Biochemist: A glycine exposed on a helix marks this site on the target, an ABM domain-containing protein from Bacteroidota. Our binder is a nanobody.

Target: MKTLHLLFFALFTVLLSCNSDSKENLVVFVKYKTQPNKNIDAVVALKTLIGEVEKEEHFKQIKMYIDPNDNSNILLYEEWEDESYYKNEHMKTEHLQKFIGESSTFLAGPPEISFWKLNTVYE

Starting nanobody: QVQLVESGGGLVQPGGRLRLSCAASGFTFRKYNMQWYRQSPGTERELVAAITAYNGRADYGDSVKGRFTISRDNAKTTVYLEMNSLKPEDTATYYCSAFGYLDQYWGRGTQVTVSS

Backbone model:
Amino acid sequence: MKTLHLLFFALFTVLLSCNSDSKENLVVFVKYKTQPNKNIDAVVALKTLIGEVEKEEHFKQIKMYIDPNDNSNILLYEEWEDESYYKNEHMKTEHLQKFIGESSTFLAGPPEISFWKLNTVYE
Amino acid sequence: QVQLVESGGGLVQPGGRLRLSCAASGFTFRKYNMQWYRQSPGTERELVAAITAYNGRADYGDSVKGRFTISRDNAKTTVYLEMNSLKPEDTATYYCSAFGYLDQYWGRGTQVTVSS
């Protein structure tokens, strides 16, 4: 008599936790246009500003990009945990108001700002 | 409704002087950077002078530095451009501009003509 071994392999598949931080995060693109020959001044001022911005609640990251064909174009990629904080609190901070209110000697005008959500990553 | 209204342009001889004014309304003036630009036919618009909102710091285009002075009066919501030692090369339409964090406004311009 052969005894039938029923092996219940409870394969506990650890489902990949959907790390929704990047999917819940607000993505902001901020484009600056500098005055002629003011790109270095603008970058210095932006680095000073970002030094304060990194201390804010809900800050995740900023990447600064320079257009390789025209260094008067500066693009920031920003990630924030909270859209309401960005729009209602971050935009009213004294360090951001100071930056904008000092910027007419190195910026051509206000930044162009657009709001995005991550959909999909391809790697 | 936002308005920027330039005045004080006109015809002046070389070596003369003019004072431009830009009266602003419809926004919180003290929070806005103020600039003067100029444009001659067939050229791109160029920055003449700028004054910051935060600390009132002025800066100037190289061709006007030492001859022009920008100032602002927050109580009168007005920006000024004092133009001294005027040259034929200063002939242009002069535009007032205001920019804050999210927006920028332009006046319609005032003509300055420097000619004998």

How do they meet?

Structural biologist: That glycine, target G101, hydrogen-bonds to the backbone of the nanobody's CDR2, while CDR3 covers target M91, L96, I100 and P110. All structures and binding effects here are computed, not measured. Numbering runs sequentially along each chain, and a mutant replaces the running best only by outranking it.

Biochemist: What do A50L and G100N do to the nanobody?

Structural biologist: The mutant ranks far lower than the start. Binder A50 rests against target S104, and binder G100 grazes target I100 and P110. With both enlarged, no reliable complex emerges, which suggests that space is tight at one or both positions.

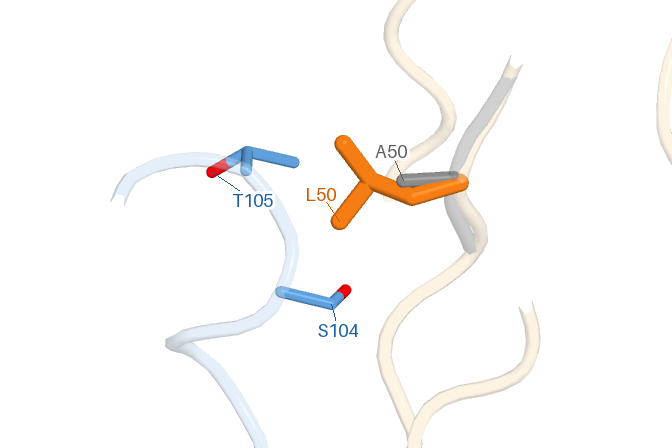
A50L overlaid on the earlier pose near target S104 and T105, with the old side chain gray, the new one orange and target residues blue. In every panel, a dashed line is a polar contact in that particular model; the text goes by what most predictions agree on, which may be fewer bonds.

Biochemist: And Y101L with L102W?

Structural biologist: That ranks higher and becomes the running best. Binder L101 keeps the tyrosine's contacts with target M91, L96 and I100 but gives up P111 and I113. Binder W102 settles against target M91 and I113, which its predecessor only brushed. Leucine may suit this hydrophobic patch, though either mutation could be responsible.

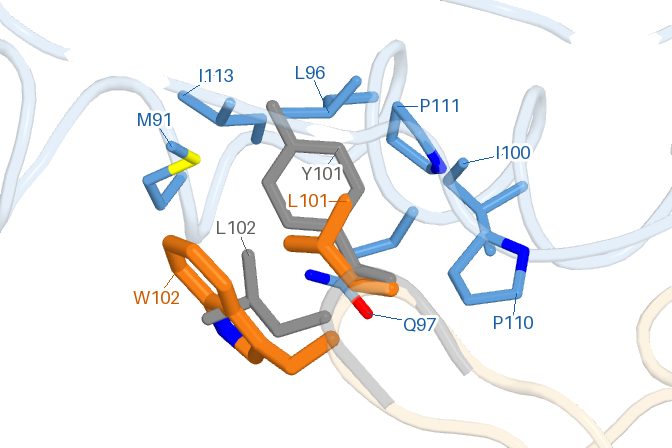
Y101L and L102W beside target M91, L96, I100 and I113.

Biochemist: What about D59N and G100S?

Structural biologist: They are computed to be unfavorable. Binder position 59 trades a salt bridge with target K38 for a hydrogen bond to target Q35, and the serine adds no real contact. Losing the charge pair is a plausible cost.

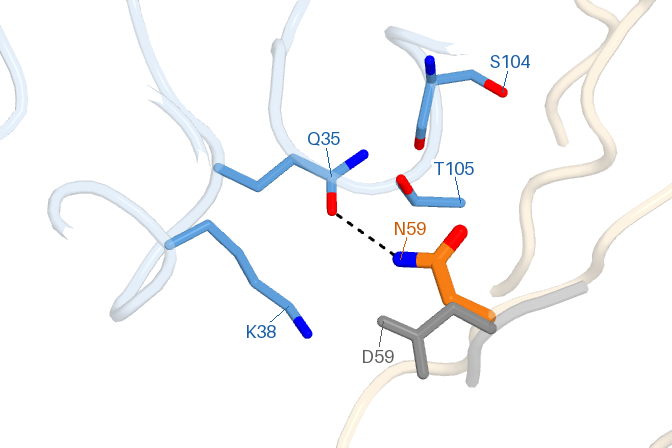
D59N near target Q35, K38 and T105.

Biochemist: How do W102L and D103Y fare?

Structural biologist: They are predicted to be advantageous, so the running best is now the start plus Y101L and D103Y. The restored leucine only skims target M91, P110 and I113, and the tyrosine, like the aspartate, hardly reaches target P110. These contacts don't explain the gain.

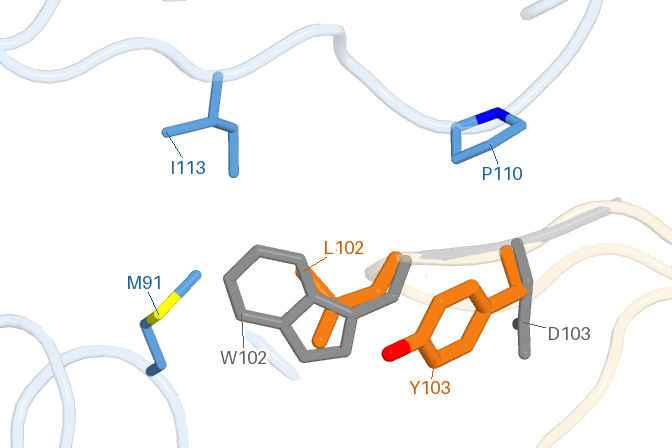
W102L and D103Y with target M91, P110 and I113.

Biochemist: F99Y together with G100D?

Structural biologist: This mutant ranks far lower. Binder F99 lies against target S104, L107, G109 and P110, but the mutant cannot be placed with confidence. A hydroxyl and a carboxylate may be costly to bury on that largely nonpolar surface.

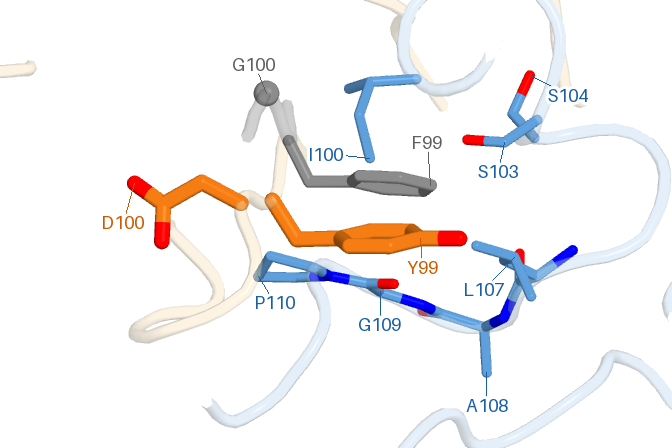
F99Y and G100D overlaid on the earlier pose near target I100, S104 and P110.

Biochemist: Suppose we pair F99V with L102M.

Structural biologist: That is predicted to be severely damaging, and the binding mode becomes uncertain. Valine probably cannot span target S104 to P110 as the ring does, although the methionine, at a position with only glancing contacts, may also contribute.

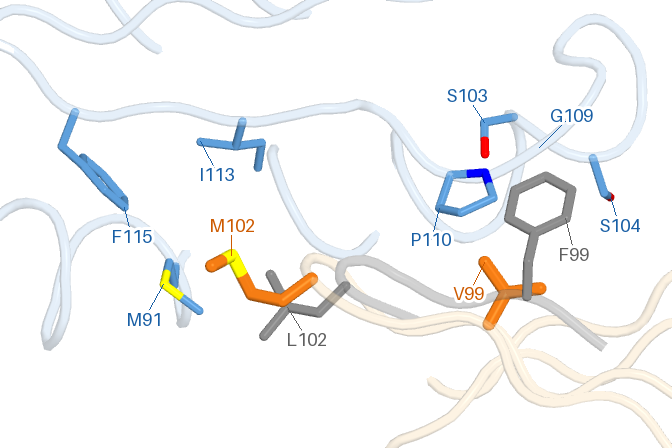
F99V and L102M near target M91, S104, P110 and I113.

Biochemist: And F99W with L102P?

Structural biologist: It ranks far lower too, without a dependable pose. Tryptophan may be too bulky for the phenylalanine's place on the target, or proline may distort CDR3 by restricting its backbone.

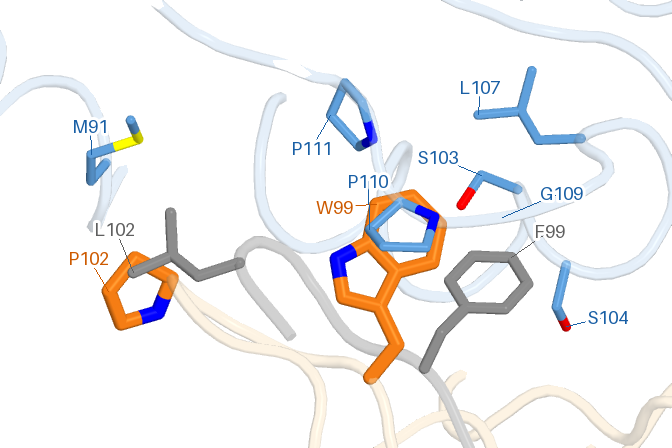
F99W and L102P beside target M91, S104, L107 and P110.

Biochemist: Over in CDR2, what do T52R and Y54A do?

Structural biologist: They are computed to be strongly unfavorable. Binder T52 touches target E102, while binder Y54 lies along target K98, G101 and E102 and hydrogen-bonds to E94. The mutant has no convincing pose. Alanine would strip away that ring packing, and arginine may crowd the helix.

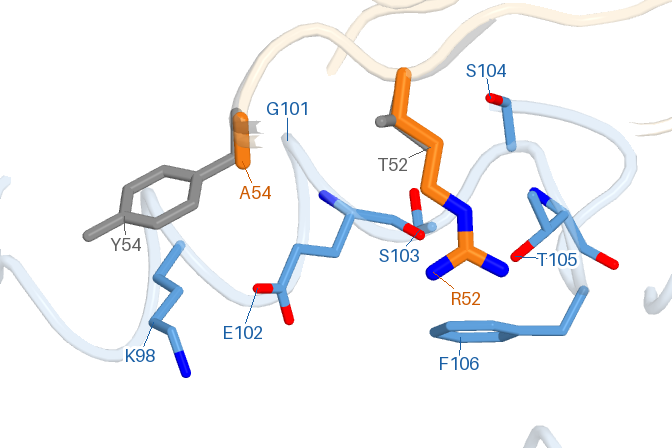
T52R and Y54A overlaid on the earlier pose near target K98, G101 and E102.

Biochemist: What happens with Y54S and D59K?

Structural biologist: The pair ranks far lower. Serine still hydrogen-bonds to target G101 but loses E94, K98 and E102. The lysine keeps contact with target T105 yet forfeits the salt bridge, putting a positive charge near target K38. Both losses probably matter.

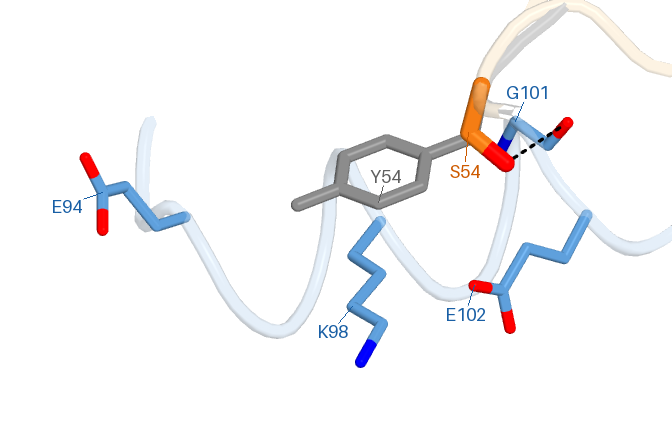
Y54S with target E94, K98, G101 and E102.

Biochemist: How about F99L and Q104V?

Structural biologist: They are predicted to be very damaging, leaving no trustworthy complex. Both original side chains touch target P110. Aromatic rings stack well on proline, so hydrophobicity alone may not suffice at binder position 99, though the valine clouds that inference.

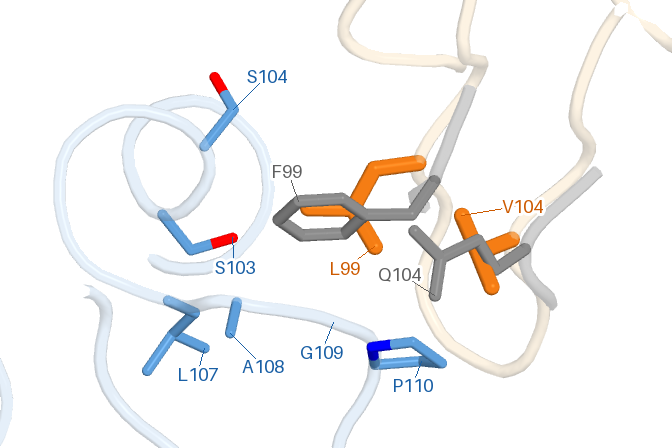
F99L and Q104V near target S104, G109 and P110.

Biochemist: L101W with Q104N?

Structural biologist: That mutant ranks far lower, and its placement is unresolved. Tryptophan might overfill the leucine's spot on target M91, L96 and I100, while the shorter asparagine might fall short of target P110.

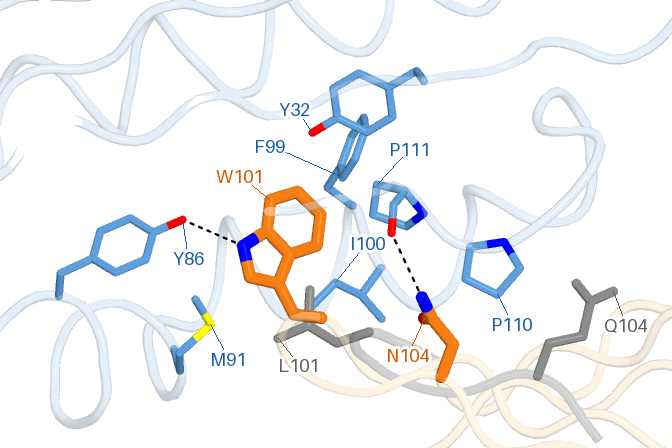
L101W and Q104N among target M91, I100, P110 and P111.

Biochemist: What if D59N comes with G100H?

Structural biologist: The combination is computed to be highly unfavorable. Asparagine again swaps the salt bridge with target K38 for a hydrogen bond to target Q35. Histidine reaches further than glycine, bonding to target Q97 and pressing on I100, so added contacts need not mean a better design.

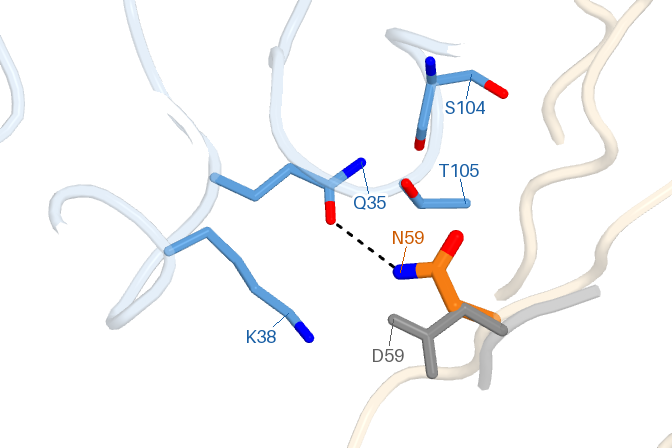
D59N beside target Q35, K38, S104 and T105.

Biochemist: And T52Y plus Y103M?

Structural biologist: They rank far lower, with no clear docking arrangement. Binder Y103 scarcely meets target P110, so I suspect the large ring replacing threonine against target E102, but the two effects aren't separated.

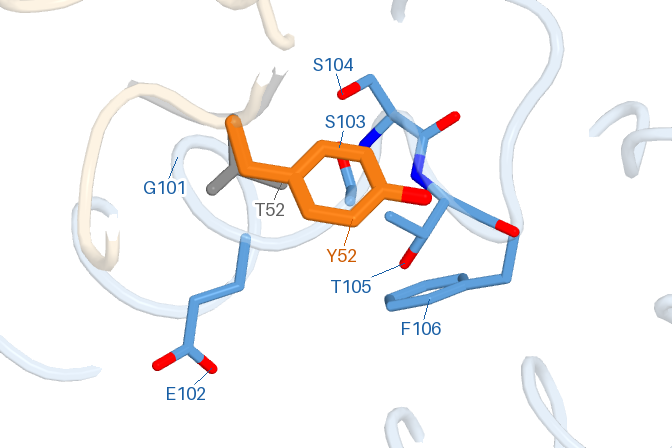
T52Y overlaid on the earlier pose near target G101, E102 and T105.

Biochemist: What comes of T52E and N55K?

Structural biologist: They are predicted to be damaging. Binder position 52 still rests on target E102, and the lysine, like the asparagine, only grazes it. Repulsion between the neighboring glutamates is one possible reason.

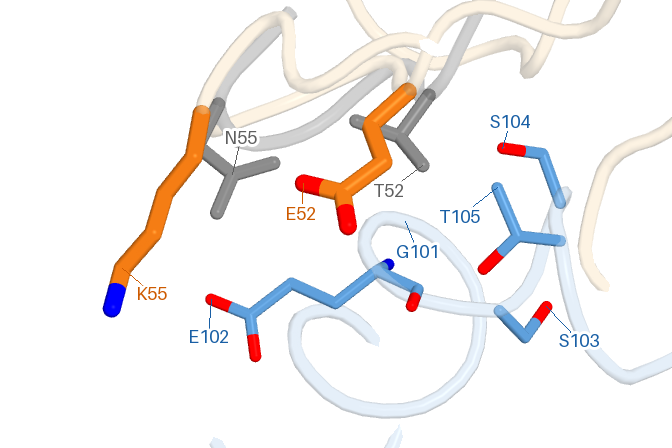
T52E and N55K around target G101, E102 and T105.

Biochemist: How does Y54W do alongside L101F?

Structural biologist: The mutant ranks lower. Tryptophan exchanges the hydrogen bond to target E94 for packing on E94 and Q97, and phenylalanine extends to target P111 and I113. Elsewhere, binder N33 loses a hydrogen bond to target S103, so the larger rings may shift the fit.

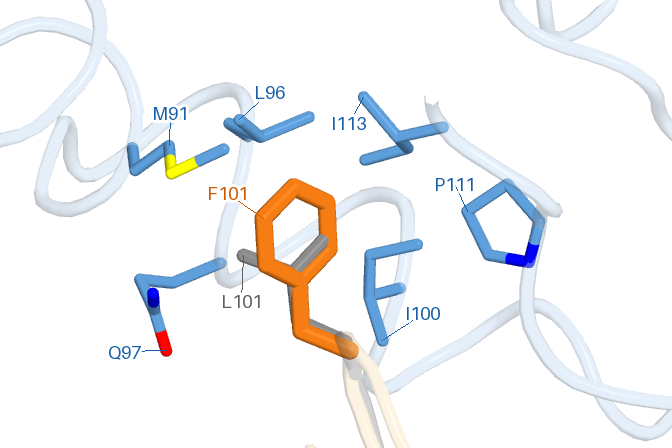
L101F with target M91, L96, I100, P111 and I113.

Biochemist: T52S and L102E?

Structural biologist: These are computed to be strongly unfavorable. Serine leaves target E102 and bonds to the backbone of target G101, which loses its backbone bond to binder Y54 and its packing with binder A53. The glutamate brings charge near target M91 and P110. Either a displaced CDR2 or that poorly matched charge could explain it.

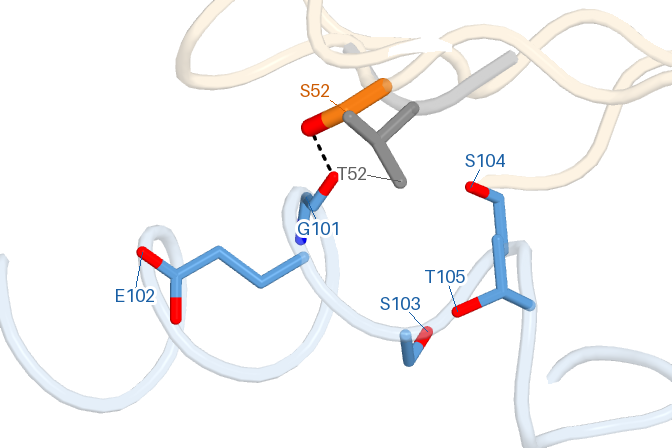
T52S near target G101 and E102.

Biochemist: What about F99Y with G100T?

Structural biologist: It ranks far lower and yields no credible pose. No charge is introduced this time, so the extra hydroxyl, or a branched residue replacing glycine beside target I100 and P110, may be enough to spoil the fit.

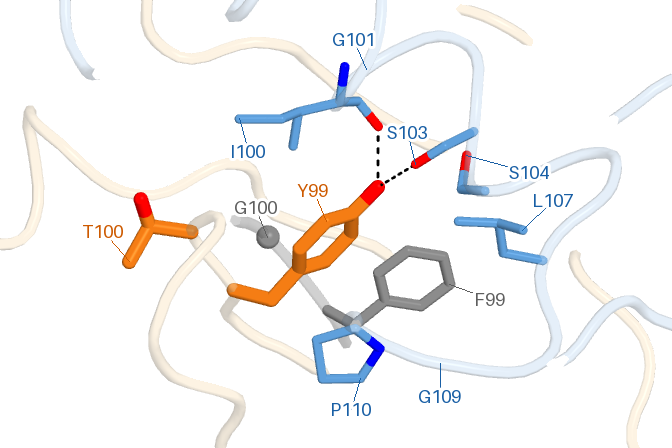
F99Y and G100T overlaid on the earlier pose near target I100, S104 and P110.

Biochemist: And A50P with Y54W?

Structural biologist: That pair ranks higher and becomes the running best. Proline keeps alanine's contact with target S104 and adds T105, which binder D59 releases. Tryptophan gives up the tyrosine's side-chain hydrogen bond but spreads over target E94, Q97, K98, G101 and E102. Broader helix coverage may help, but Y54W ranks lower when paired with L101F, so its partner matters.

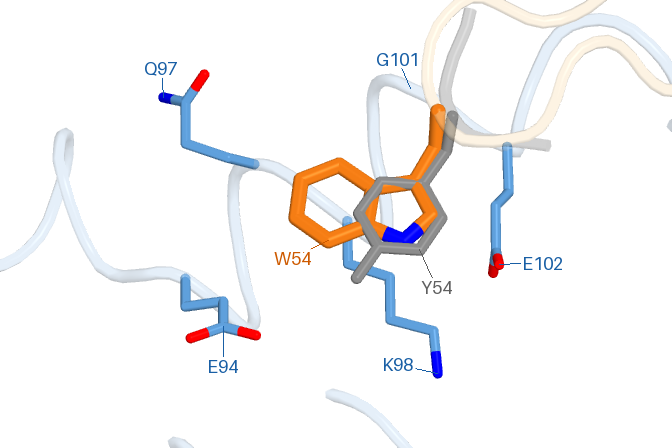
Y54W against target E94, Q97, K98, G101 and E102.

Biochemist: What do L101V and Q104V do?

Structural biologist: They are predicted to be damaging. Binder V101 keeps target I100 but loses M91 and L96, although binder L102 now meets M91. Binder V104 still touches target P110. Valine is probably too short to fill the hydrophobic patch.

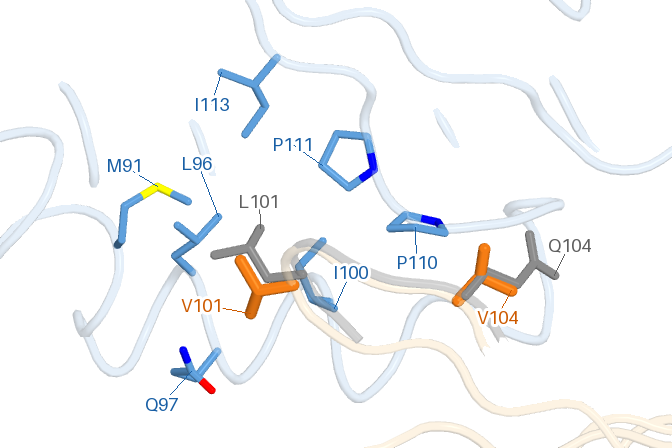
L101V and Q104V near target M91, L96, I100 and P110.

Biochemist: Which design is best overall?

Structural biologist: The one carrying A50P, Y54W, Y101L and D103Y. It ranks far higher than the start, and its interface is predicted with confidence.

Final nanobody: QVQLVESGGGLVQPGGRLRLSCAASGFTFRKYNMQWYRQSPGTERELVAPITAWNGRADYGDSVKGRFTISRDNAKTTVYLEMNSLKPEDTATYYCSAFGLLYQYWGRGTQVTVSS

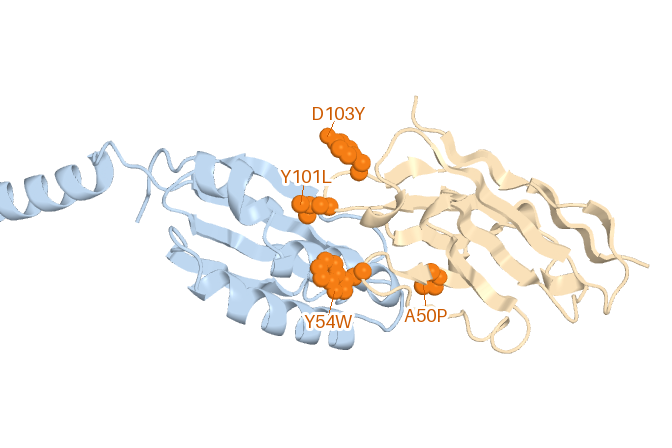
The whole final complex, with the target pale blue, the binder pale orange and side chains that differ from the start as orange spheres.

Biochemist: So what does this target want from a binder?

Structural biologist: The mutations come in pairs, so preferences at single positions are inferences. Along the helix, the predictions favor a CDR2 backbone held against target G101, with binder N33 bonding to the backbone of target I100. Around that, they favor a compact binder residue such as proline at 50, threonine at 52, a broad aromatic ring at 54, and aspartate at 59 to pair with target K38.

In the binder's CDR3, they favor phenylalanine at 99 and glutamine at 104 against target P110, glycine at 100, and leucine at 101 on target M91, L96 and I100. Binder L102 and Y103 accompany these with little direct contact.

They argue against replacing binder F99 or G100, putting long or bulky side chains at 50 or 52, shrinking 54, removing the negative charge at 59, or moving far from leucine's size at 101.